The binder, a nanobody, covered a largely hydrophobic surface on an OmpR family DNA-binding response regulator from Actinomycetes. This surface comprised one face of a helix, a neighboring loop and the start of a second helix.

Target sequence: MAAQRVLVAEDDPDIGLLIDFKLAQAGLDVITVADGAVVLDRARATEPDLFLLDVHLPGRSGLELCADLRQDPITRDKPIMLLSGGAHQWEIDEGLAAGANEYLVKPFSPAKLLEHVQNLLSAP

Starting nanobody: QVQLVQSGGGLVQAGGSLRLSCAASVRGFIELDMGWYRQAPGKQRELVADIEYDGTADYADSGKGRFTISRDNAKNTVYLQMNRLKPEDTAVYYCHALLLDPDWKLAWGQGTQVTVSS

Every structure here was modeled, and every gain, loss or tie was a computational estimate, not a measurement. Numbering is sequential along each chain and follows no antibody scheme.

The first target helix presented I15, L17, L18 and F21, flanked by charged D14 and K22. The binder laid its framework along this helix and faced K22 with acidic CDR2 residues. From CDR3, W104 reached between the helix and the target's K106–S109 loop.

## Variant 1: L100F

The interaction between the target and the L100F variant was predicted to be essentially unaffected. In CDR3, leucine had only grazed the target's P107 and F108, whereas phenylalanine rested against both and reached S109. The extra contact brought no evident benefit, perhaps because it lay at the rim of the interface. The starting design was kept.

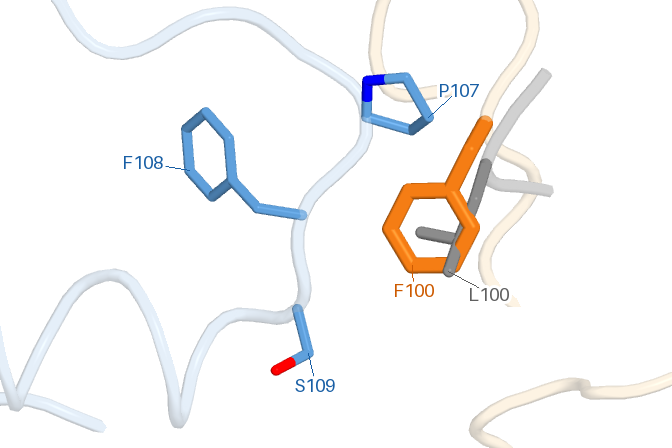
L100F beside target P107, F108 and S109, with the old side chain gray, the new one orange and target residues blue. These views use one predicted model apiece and draw its polar contacts as dashes; the text counts only contacts that most of the models share.

## Variant 2: D58I, W104F, K105M

Modeling suggested that, upon D58I, W104F and K105M, the binder lost much of its affinity. The variant could not be placed reliably, so its contacts were unknown.

Previously, the binder's D58 had touched target F21 and paired with K22, while K105 only brushed I15. W104 had nestled among target I15, I19, L83, K106 and F108, hydrogen bonding to the F108 backbone. Phenylalanine is smaller and lacks the indole NH, making W104F a plausible but unproven culprit. All three changes were dropped.

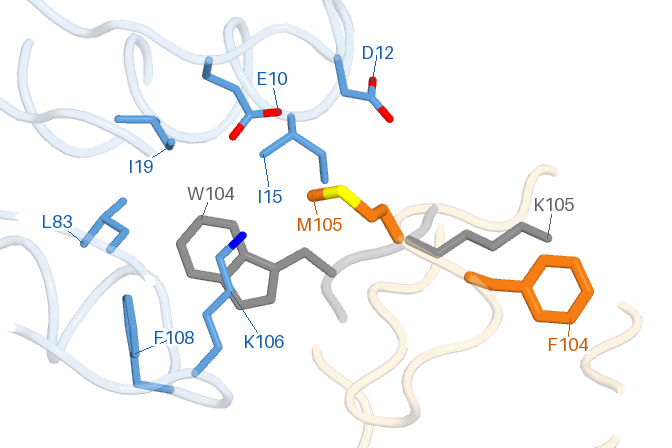
W104F and K105M laid onto the earlier design's pose, near target I15, I19, L83, K106 and F108.

## Variant 3: Y53E, D58L, D101T

With Y53E, D58L and D101T installed, the nanobody was predicted to be a better binder. At CDR2 position 58, leucine gave up the salt bridge to target K22 but lay against F21, K22 and Q25. The binder's D33 now paired with K22 and touched P110, possibly compensating.

Neither residue at binder position 53 held a persistent contact, and T101 merely skimmed target P107. W104 exchanged its contact with target L83 for one with P107. Credit could not be divided from this variant alone, and all three changes entered the best design so far.

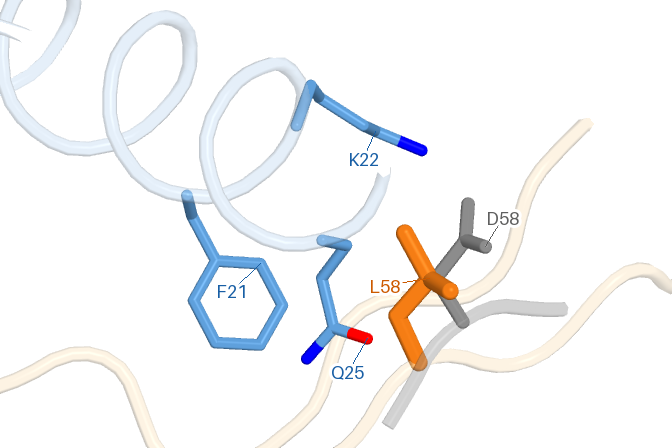
D58L beside target F21, K22 and Q25.

## Variant 4: L58D, T101D, P102E

Incorporating L58D, T101D and P102E was predicted to reduce affinity. Aspartate at 58 regained its salt bridge to target K22, and the binder's D103 formed one with K106, but D33 lost K22 and P110, and R45 lost D14. In CDR3, position 101 still just skimmed target P107, while E102 gave up proline's light contacts with G85, K106 and P107. The added acids apparently reshuffled the charge pairs without profit, and none was kept.

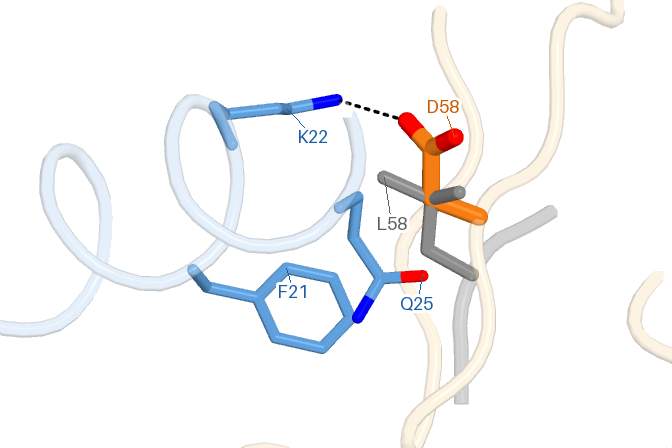
L58D with target F21, K22 and Q25.

## Variant 5: L58D

When L58D was applied alone, the modeled interaction weakened. Aspartate paired with target K22 and still touched F21, but lost Q25, and the binder's D33 again let go of K22 and P110. This isolated position 58 and showed that leucine was favored there. With other binder acids already serving K22, a nonpolar side chain against F21 and the lysine's aliphatic stem was probably worth more than another charge. Leucine stayed.

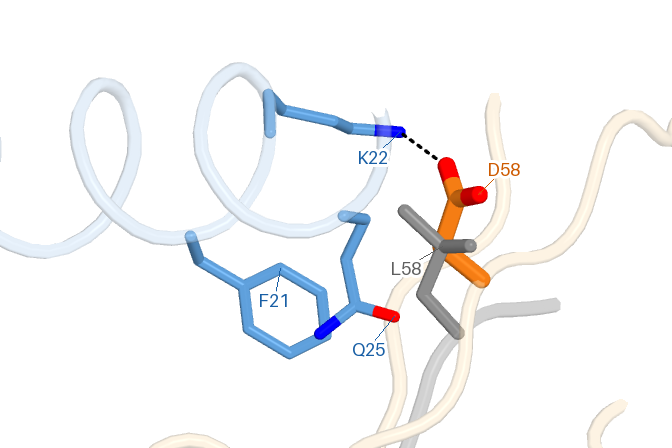
The single change L58D, next to target F21, K22 and Q25.

## Variant 6: L100Q

The L100Q variant's predicted interaction with the target was about the same as that of the best design so far. Glutamine leaned on target P107 just as leucine had. Since aromatic and polar replacements were both tolerated, this position seemed to ask little of its side chain. The change was not adopted.

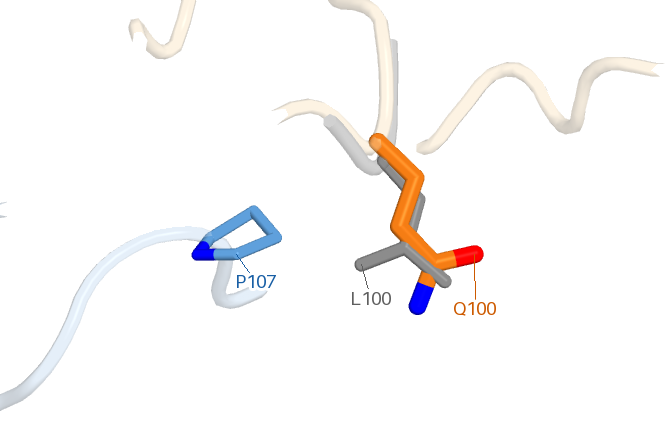
L100Q against target P107.

## Variant 7: L98I

Modeling suggested that L98I cost the binder a great deal of affinity. Both isomers, in CDR3, touched target L18 and P110, so the contacts did not explain the loss. Isoleucine branches closer to the backbone, which may have fitted this spot poorly or disturbed the base of the loop. The change was discarded.

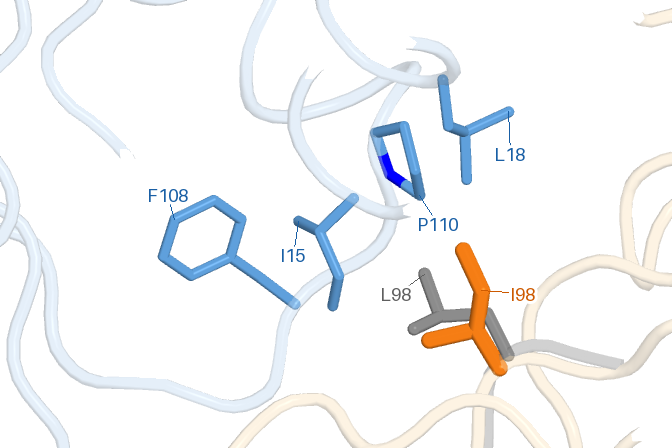
L98I among target I15, L18, F108 and P110.

## Variant 8: L106V

With L106V installed, the nanobody was predicted to be a poorer binder. Valine kept this CDR3 position's contacts with target D14 and I15, but the framework lost both the Y37 hydrogen bond and the R45 salt bridge to D14. Meanwhile, the binder's E52 gained hydrogen bonds to target S109 and the A111 backbone. The shorter side chain may have let the binder shift away from the D14 end of the helix. Leucine was retained.

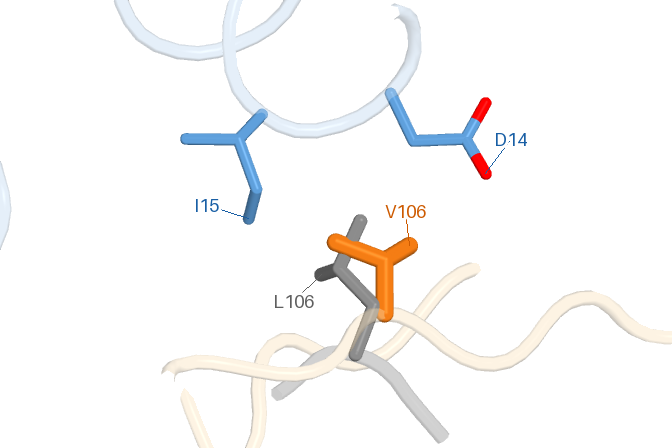
L106V beside target D14 and I15.

## Variant 9: D50G

Introducing D50G sharply reduced predicted affinity. This CDR2 aspartate had lain against target F21 and formed a salt bridge with K22, and glycine did neither. The binder's D33 also lost K22 and P110, and L58 lost Q25. D50 thus appeared to organize the region around the lysine, although glycine's flexibility could have contributed too. The change was rejected.

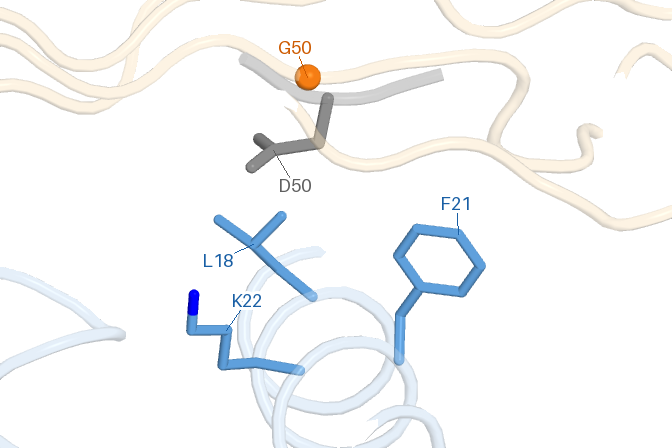
D50G near target L18, F21 and K22.

## Variant 10: L106W

When L106W was applied, binding was predicted to weaken. Tryptophan kept target D14 and I15 and reached L18, but the binder's L98 lost its own contact with L18. The large ring seemed to displace a neighbor instead of filling empty space. With both a smaller and a larger residue disfavored, leucine remained.

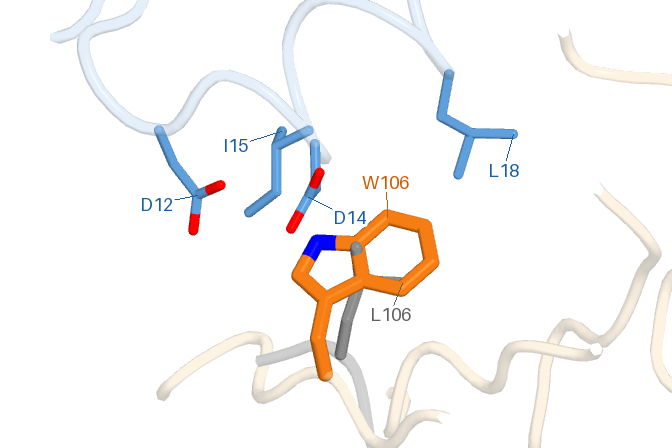
L106W alongside target D12, D14, I15 and L18.

## Variant 11: L98F

The interaction between the target and the L98F variant was predicted to benefit. Phenylalanine preserved the contacts with target L18 and P110 and added I15. The binder's W104 regained target L83, and L100 moved from P107 to F108 and S109. A flat ring with no branch near the backbone probably filled the hydrophobic space between the helices better than either leucine or isoleucine. L98F joined the best design so far.

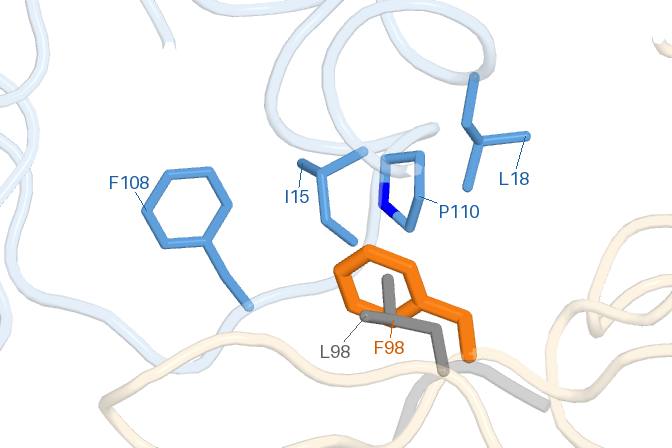
L98F amid target I15, L18, F108 and P110.

## Variant 12: D50N, L100F, P102R

Modeling suggested that, upon D50N, L100F and P102R, affinity fell steeply. Asparagine still touched target F21 but could not form the salt bridge to K22, and the binder's D33 lost K22 and P110. F100 lay on target S109 and P110 instead of F108 and S109, while R102 traded P107 for a hydrogen bond to the G85 backbone.

L100F had been neutral in the starting design, so suspicion fell on the lost charge at 50 and the lost proline, though neither was isolated here. None was carried forward.

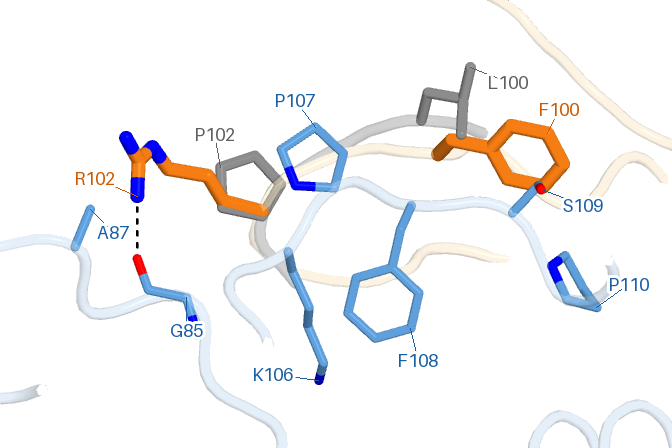
L100F and P102R near target G85, K106, P107, F108, S109 and P110.

## Variant 13: P102A

With P102A in place, the nanobody was expected to bind less well. Proline had rested on target P107, whereas alanine only grazed G85, K106 and P107, and the binder's D33 lost P110. Besides supplying a contact, proline restricts the backbone and may have shaped CDR3 to present W104. It was kept.

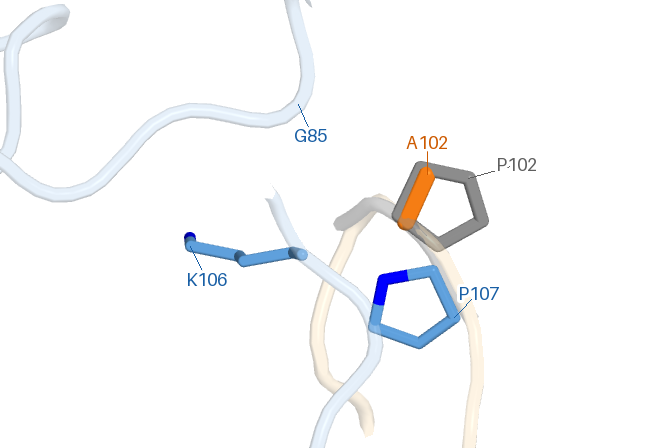
P102A beside target G85, K106 and P107.

## Variant 14: E52D, L58K, Y59N

Incorporating E52D, L58K and Y59N left predicted affinity roughly unchanged. The shorter D52 lost the salt bridge to target K22. K58 kept F21 and Q25, presumably through its aliphatic stem, but lost K22. N59 preserved the hydrogen bond to target Q25, which used the binder's backbone and so needed no particular side chain. A new hydrogen bond from the binder's E53 to target S109 may have offset the losses. The best design so far stood.

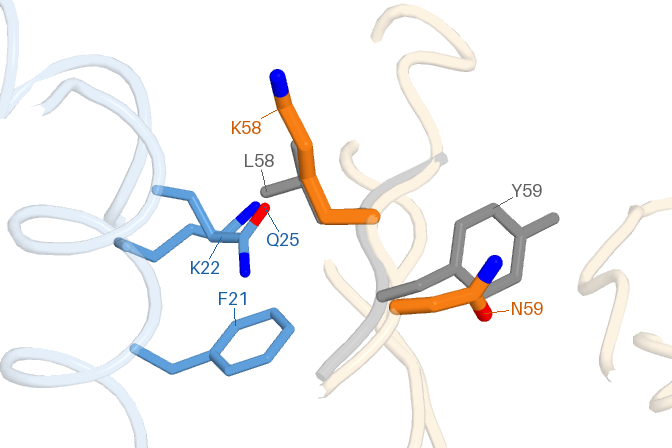
L58K and Y59N by target F21, K22 and Q25.

## Variant 15: I30S

When I30S was applied, the modeled interaction strengthened. Neither residue at this CDR1 position made lasting contact with the target. Elsewhere, the binder's E53 gained a hydrogen bond to target S109, while L100 lost its contact with that serine. The same bond had appeared in variant 14 without a net gain, so the contacts offered no full explanation, and an indirect effect on the loops was possible. I30S was carried forward.

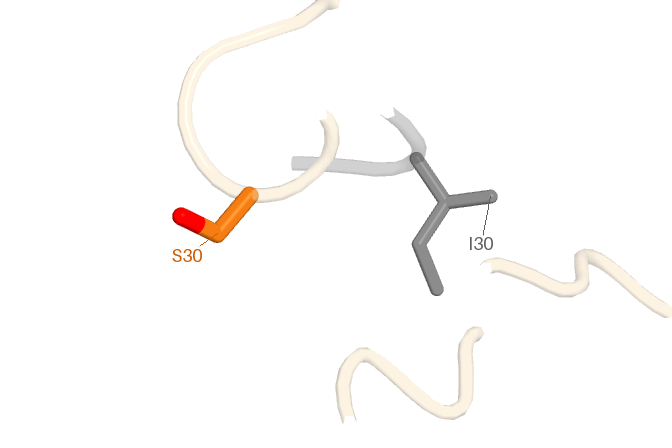
I30S, with the old binder laid onto the new pose and no target residue close enough to be drawn.

## Variant 16: E53Y, F98L, P102E

The interaction between the target and the E53Y, F98L and P102E variant was predicted to suffer badly. Tyrosine at 53 lost the hydrogen bond to target S109, and leucine at 98 kept L18 and P110 but gave up I15. E102, like the proline before it, only brushed target G85, K106 and P107. Undoing the favorable L98F probably contributed, but the other changes may have deepened the loss. All were dropped.

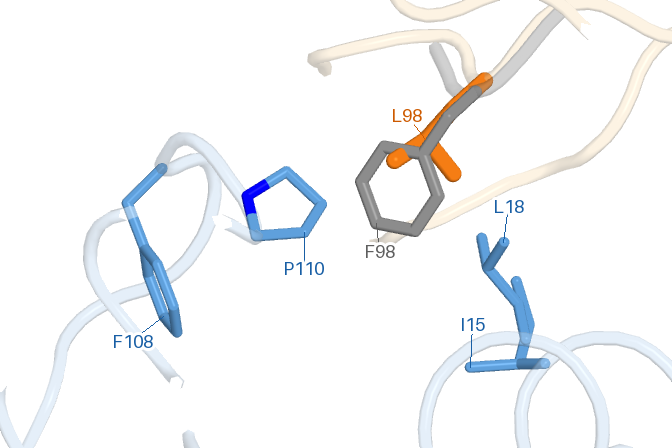
F98L with target I15, L18, F108 and P110.

## Variant 17: L106N

Modeling suggested that L106N left the binder with far less affinity. Asparagine hydrogen bonded to target D12 but abandoned leucine's contacts with D14 and I15. The binder's Y37 also lost its hydrogen bond to the D14 backbone, and W104 lost P107. A polar contact was apparently a poor exchange for nonpolar cover over target I15, and the change was not kept.

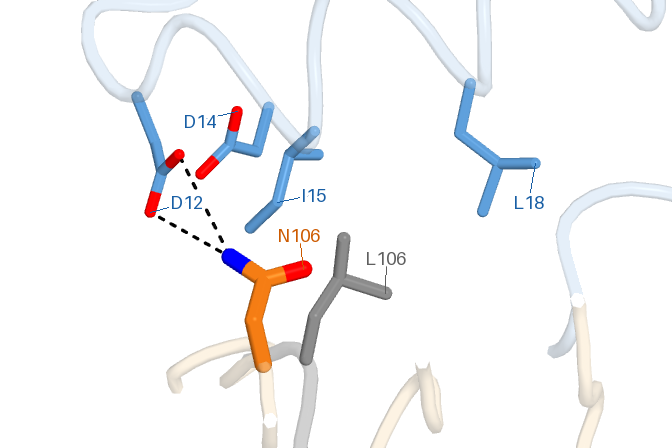
L106N near target D12, D14, I15 and L18.

## What the predictions favored

The best design overall was variant 15, carrying I30S, Y53E, D58L, L98F and D101T. It was predicted to bind far better than the starting nanobody, with a confidently modeled interface.

Final nanobody: QVQLVQSGGGLVQAGGSLRLSCAASVRGFSELDMGWYRQAPGKQRELVADIEEDGTALYADSGKGRFTISRDNAKNTVYLQMNRLKPEDTAVYYCHAFLLTPDWKLAWGQGTQVTVSS

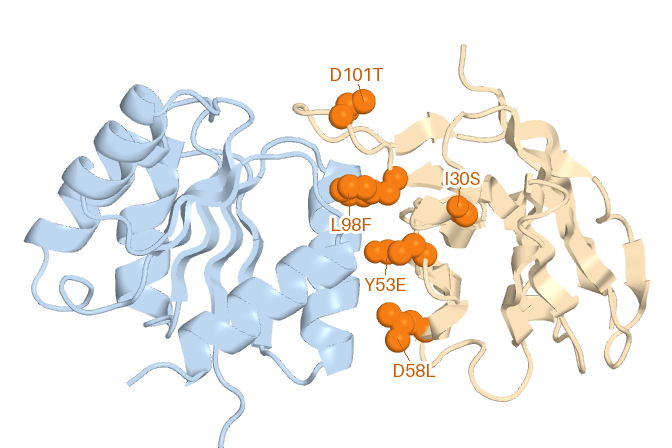
The final complex, with the target pale blue, the binder pale orange and side chains that differ from the start as orange spheres.

The predictions favored well-fitted hydrophobic side chains over target I15, L18 and P110: phenylalanine at binder position 98 and leucine at 106. W104 sat against the target's loop throughout the retained designs, though it was never changed alone, and proline was preferred at 102. Position 100 was permissive, and serine beat isoleucine at 30 for unclear reasons.

Target K22 was best served by the binder's D50, supported by D33 and E52, with leucine at 58 covering neighboring F21. The untested framework residues Y37, R45, L47 and W108 lined the same helix, with R45 pairing with target D14.

The predictions argued against stripping the acid from binder position 50, adding one at 58, placing isoleucine at 98, replacing proline 102, or making 106 smaller, bulkier or polar.